# Designing a minibinder against a DUF4286 protein

A phenylalanine sits on a strand of the DUF4286 domain-containing protein from a Bacteroidota bacterium, at a site made of strands, a helical stretch and loops. What should a 91-residue minibinder offer this surface? Every structure and outcome here is computed by a predictive model, and none is measured in an assay.

Target: MIIYNTTINVNDDIVDDFINWIKQKYIPKIIDTRLFIEVNLFEVLVEEEMGGITFSLQHSIRSIDDYNEFNEKYFQKFDKMFYDKFTNNYVTFSSILQKVEL

Starting binder: MKERWRVIITIRQRNGGYTVTHTISLSLPPGNDVEKAIKFVLAYLAPDLVDKVKRKVETEEDVREVFDEVAEELSKRLNAEVSYEIETLEN

Predicted starting complex, target first:
Amino acid sequence: MIIYNTTINVNDDIVDDFINWIKQKYIPKIIDTRLFIEVNLFEVLVEEEMGGITFSLQHSIRSIDDYNEFNEKYFQKFDKMFYDKFTNNYVTFSSILQKVEL
Amino acid sequence: MKERWRVIITIRQRNGGYTVTHTISLSLPPGNDVEKAIKFVLAYLAPDLVDKVKRKVETEEDVREVFDEVAEELSKRLNAEVSYEIETLEN
């Protein structure tokens, strides 16, 4: 199992709008791609010197092949959705995690 | 601003008899917020490098100059092979 994690810092004044938009727009559309098992949003509880609030948006994916398809076909669409909605009010980076069986 | 960029950083570390690869990507906003985005990812990767990002980033060449420095420093600190790619994003 693969986790596609996106870490997102948002300005304080858009936090409620961001949470609602993730729920109402982002998650339904990304699930419609059929590449993701589930998507969950977490608040990062560590204080940030940058200000704002940091979230972890974790996408569960069956395989690296599904991630490669997302990256090739869909990444730019969803990146643009964020940019069009929140323009200079957020920063983000992503990483890919492989579940280690313990 | 005309262009946005995605920077994809690949870190390859040898761990005993195998290589571990970490891939991190970030989407850079145009204009003055690009510096904030770079500093944000550096806070995770190498907090000391945050203060070394002192230039305005307006062009792809500016992005390359920053990430040349970042890749070199991470390579030394992690004893790893670090490379990056830059992709142009639609506005």
């Amino acid at each position: 199992m693969i986790i596609y994690n996106t870490t997102i810092n948002v300005n304080d004044d858009i936090v409620d709008d961001f949470i609602n938009w993730i729920k109402q727009k982002y998650i339904p559309k990304i699930i419609d791609t059929r590449l993701f098992i589930e998507v969950n949003l977490f608040e990062v509880l560590v204080e940030e010197e940058m200000g704002g609030i940091t979230f972890s948006l974790q996408h569960s994916i069956r395989s690296i092949d599904d991630y490669n398809e997302f990256n090739e076909k869909y990444f730019q669409k969803f990146d643009k959705m964020f940019y069009d909605k929140f323009t200079n009010n957020y920063v983000t980076f992503s990483s890919i995690l492989q579940k280690v069986e313990l | 601003m005309k262009e946005r960029w995605r920077v994809i950083i690949t870190i390859r570390q040898r761990n005993g008899g195998y290589t571990v690869t970490h891939t991190i990507s970030l989407s850079l906003p145009p204009g003055n917020d690009v510096e904030k985005a770079i500093k944000f990812v550096l806070a995770y990767l190498a907090p000391d490098l945050v203060d070394k990002v002192k230039r305005k980033v307006e062009t792809e060449e500016d992005v390359r100059e920053v990430f040349d420095e970042v890749a070199e420093e991470l390579s030394k600190r992690l004893n790893a092979e670090v490379s990056y790619e830059i992709e142009t994003l639609e506005n």

The binder's first helix covers that phenylalanine, target F93, while its second strand pairs with the backbone of target S94. Each trial is compared with the best design so far.

## 1. What do F40→M and N91→Y do together?

Predicted affinity holds steady, and the starting design stays. In the binder's first helix, methionine keeps the phenylalanine's contacts with target T7, N9, M50, V91 and F93. At the binder's tail, tyrosine meets target Q76, D79, K80 and Y83 and hydrogen-bonds to D79, but binder L89 loses target F75 and Q76. Gains and losses may cancel.

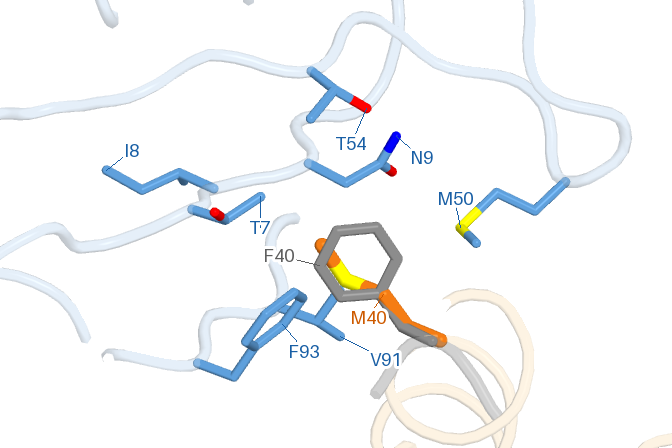
F40→M near target M50, V91 and F93, with the old side chain gray, the new one orange and target residues blue. Only one of the repeated predictions is pictured each time, with dashes for its possible hydrogen bonds; a bond that most other predictions lack is treated as absent in the text.

## 2. How does F40→Y fare alone?

It underperforms in silico and is dropped. The model can no longer place the binder reliably. Tyrosine adds only a hydroxyl, which may be hard to accommodate among target M50, V91 and F93.

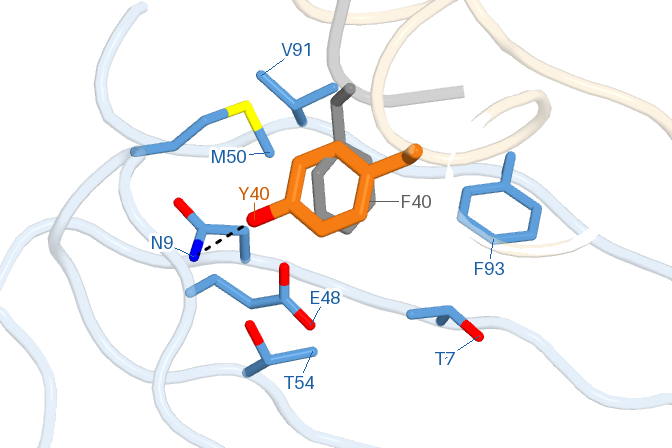
F40→Y with target N9, M50, V91 and F93.

## 3. What follows from T23→Y?

The substitution is predicted to be tolerated, without gain, and is not kept. On the binder's second strand, both threonine and tyrosine merely graze target S94, S95 and I96, so the ring finds little to do.

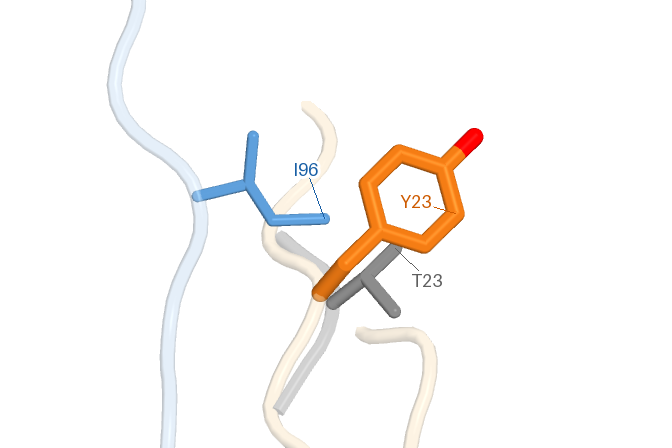
T23→Y beside target I96.

## 4. What about I24→K, one residue along?

Predicted affinity is essentially unchanged, so isoleucine stays. It only brushes target F93, S94 and S95, whereas lysine hydrogen-bonds to S95. Possibly offsetting this, binder K36 loses target M50 and binder L89 loses target Q76.

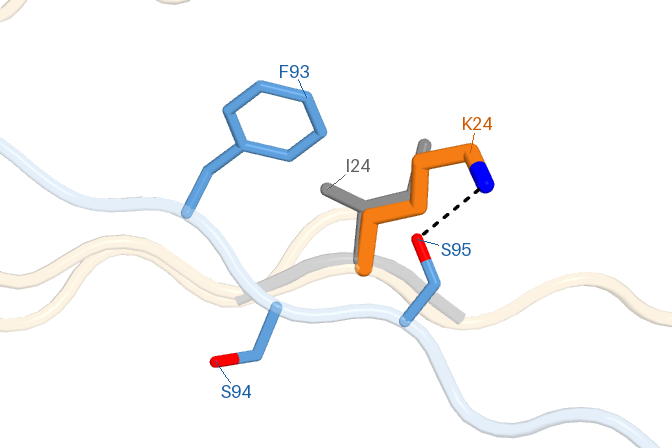
I24→K with target F93, S94 and S95.

## 5. How do F40→H and T88→F combine?

They bring a large predicted loss and are discarded, with no dependable complex to inspect. Binder T88, on the third strand, had only skimmed target Q76. A polar histidine replacing the well-packed binder F40 is a plausible cause, given the tyrosine result, but the two substitutions cannot be separated.

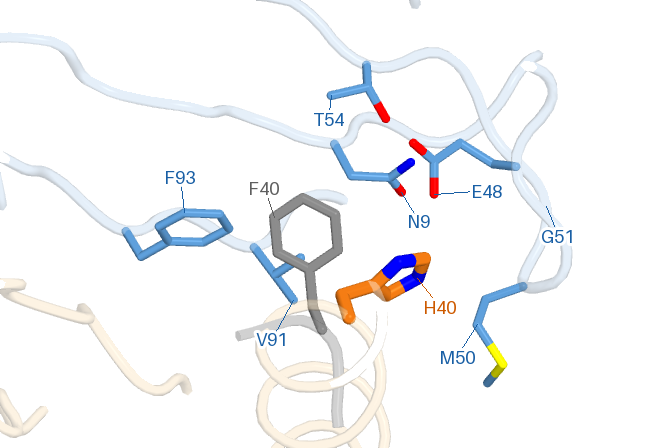
F40→H with target N9, M50, V91 and F93.

## 6. What does S27→P do to the second strand?

Predicted affinity rises, making this the best design so far. Serine's hydrogen bond to target D79 gives way to proline resting against target F75 and T92. Further along, binder T23 gains a backbone hydrogen bond and packing with target I96, and binder I24 meets target S95, although binder L26 and D33 loosen from target F93 and N88, respectively. Proline restricts the backbone and may settle the strand into a longer pairing.

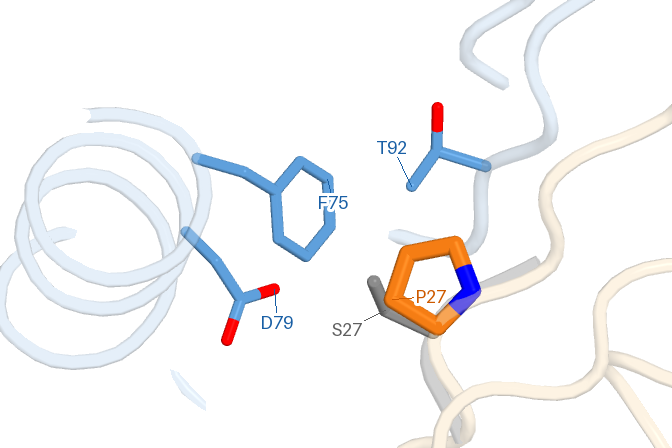
S27→P with target F75, D79 and T92.

## 7. What happens with A37→V in the first helix?

This is expected to reduce affinity, so alanine remains. Alanine lies against target V91, while valine makes no lasting contact, and binder T23 and I24 lose their packing with target I96 and S95. The branched side chain may be too bulky for this close approach.

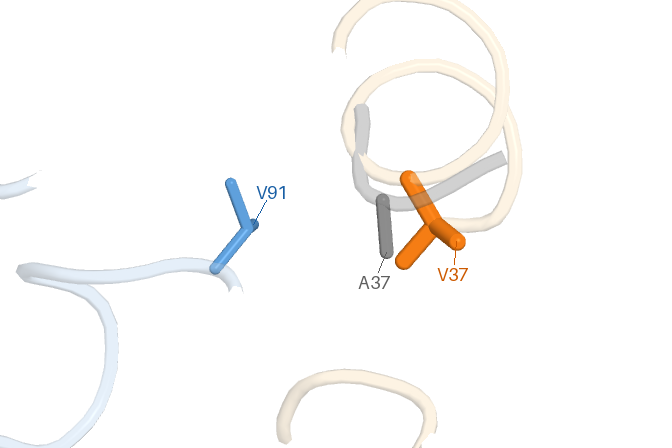
A37→V beside target V91.

## 8. What comes of R4→L, V41→A and N91→F?

The trio is predicted to be damaging and is set aside. In the binder's opening loop, leucine gives up arginine's salt bridge with target D79 and its contact with target Y83. Phenylalanine at the tail now reaches Y83, and alanine in the helix still touches target F93. The lost charge pair is a likely contributor, though it is not tested alone.

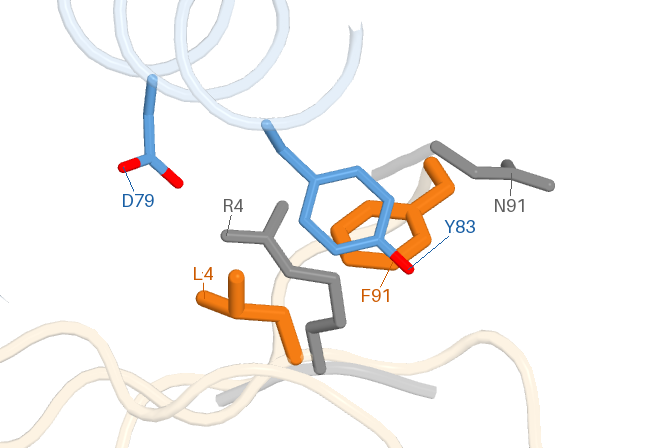
N91→F and R4→L with target D79 and Y83.

## 9. How does the binder take I24→D, L26→Y and L89→M?

Predicted affinity falls sharply, the binding arrangement becomes uncertain, and none is kept. Binder I24 had leaned on target F93 and S95, binder L26 had grazed target T92 and F93, and binder L89 had covered target F75 and Q76. Aspartate beside an aromatic ring could be costly, but any of the three may be responsible.

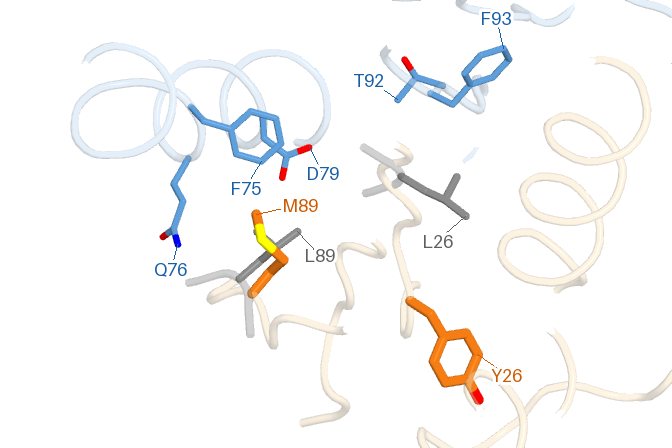
L89→M and L26→Y with target F75, Q76, T92 and F93.

## 10. What is the effect of R6→T on the first strand?

It underperforms badly in silico, leaving no trustworthy placement, and arginine is retained. Arginine hydrogen-bonds to target N71 and lies against target F75. Threonine is probably too short to do either.

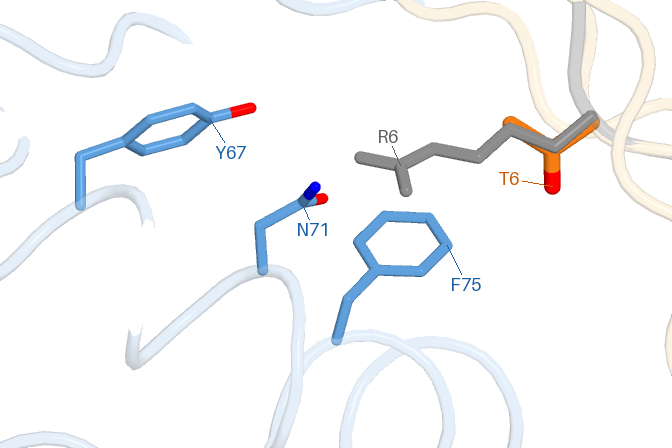
R6→T, laid onto the earlier design's pose, with target Y67, N71 and F75.

## 11. Where do T23→I, L26→V and E90→L lead?

They give a predicted gain, and all three carry forward. On the binder's second strand, isoleucine keeps the backbone bond and packing with target I96, while valine, like leucine before it, hardly meets target T92 and F93. In the tail, leucine forms a backbone hydrogen bond to target Q76, which glutamate only brushed. Both isoleucine and valine suit strands, but credit belongs to the set.

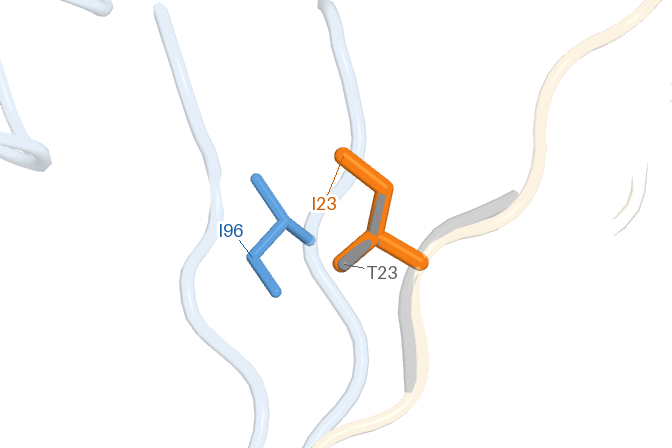
T23→I beside target I96.

## 12. What do S25→H, V41→I and L89→M produce?

The predicted loss is large, the model cannot settle on a complex, and the set is dropped. Binder S25 had paired with the backbone of target S94, binder V41 had touched target F93, and binder L89 had met target F75 and Q76. Larger side chains might crowd the interface, though no single cause is isolated.

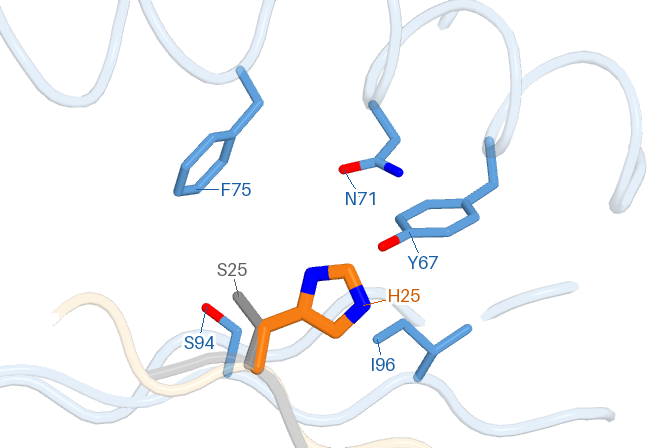
S25→H with target N71, F75, S94 and I96.

## 13. How does D33→M affect the first helix?

It is predicted to be advantageous and joins the best design so far. Aspartate only skims target N88, whereas methionine packs against it. A longer, uncharged side chain probably covers this loop better.

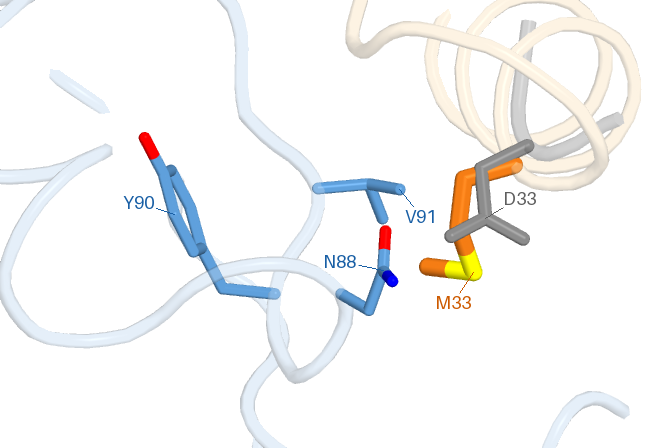
D33→M with target N88, Y90 and V91.

## 14. What does K2→P change in the opening loop?

Predicted affinity barely moves, and lysine stays. It has no steady contact, and proline only brushes target Y83, suggesting that this position contributes little.

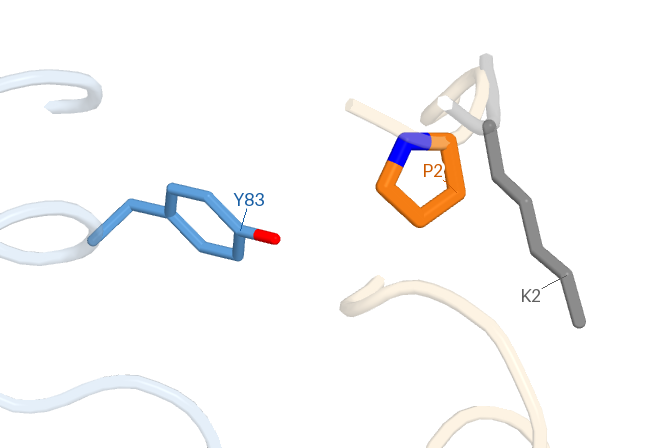
K2→P near target Y83.

## 15. What results from V34→A and T88→K?

The pair outperforms in silico and is kept. Neither valine nor alanine contacts the target steadily from the helix, and lysine retains the backbone hydrogen bond that threonine now makes to target Q76. Binder L89 shifts from target Q76 to D79, binder N91 gains a backbone bond to target K80, and binder P27 loses target F75. The tail may sit better, but the substituted residues' own contacts do not explain the result.

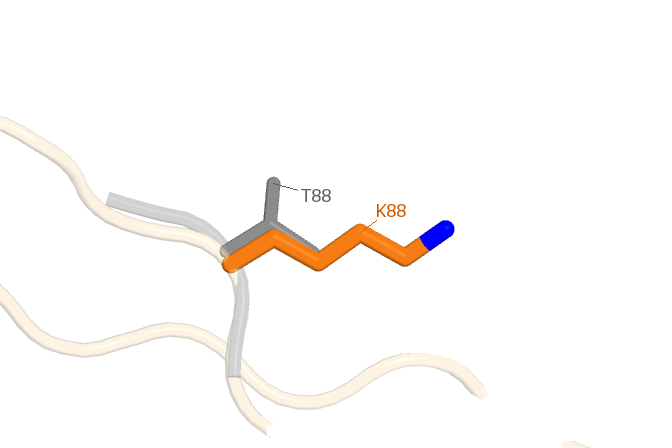
T88→K, with no target residue close enough to be drawn.

## 16. How does I24→S fare?

Predicted affinity falls, and isoleucine is retained. Its packing against target F93 disappears, leaving serine to graze target S94 and S95. Since the long lysine was tolerated in an earlier design, reach may matter here more than strict hydrophobicity.

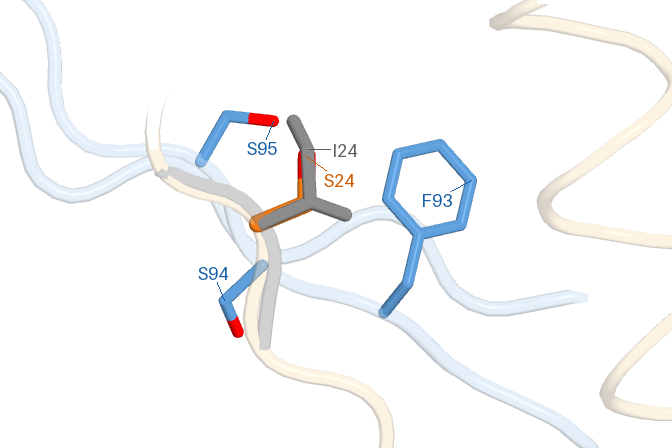
I24→S with target F93, S94 and S95.

## What does this target want?

The best design overall comes from trial 15 and carries T23→I, L26→V, S27→P, D33→M, V34→A, T88→K and E90→L. It far outperforms the start in silico, with a confidently modelled interface.

Final binder: MKERWRVIITIRQRNGGYTVTHIISVPLPPGNMAEKAIKFVLAYLAPDLVDKVKRKVETEEDVREVFDEVAEELSKRLNAEVSYEIEKLLN

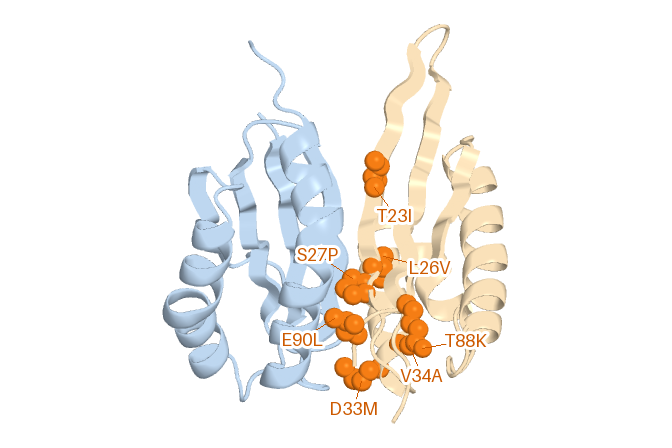
The final complex, with the target pale blue, the binder pale orange and side chains that differ from the start as orange spheres.

The predictions favor nonpolar cover over target F93 and V91. Binder F40 is central, supported by I24, V41 and a small A37, while binder M33 reaches target N88. Methionine at binder position 40 appears acceptable, though it is tested only in a pair.

They also favor strand pairing through binder S25 with target S94, flanked by binder I23 against target I96 and binder P27 against target T92. Along the target's helical stretch, binder R6 supplies a long hydrogen-bond donor for target N71, binder R4 supplies a positive charge for target D79, and the tail makes backbone bonds to target Q76 and K80.

On the binder, the predictions argue against polar rings at position 40, added bulk at 37, short polar side chains at 24 and shortening R6. Less certainly, they discourage losing the charge at 4 or enlarging S25.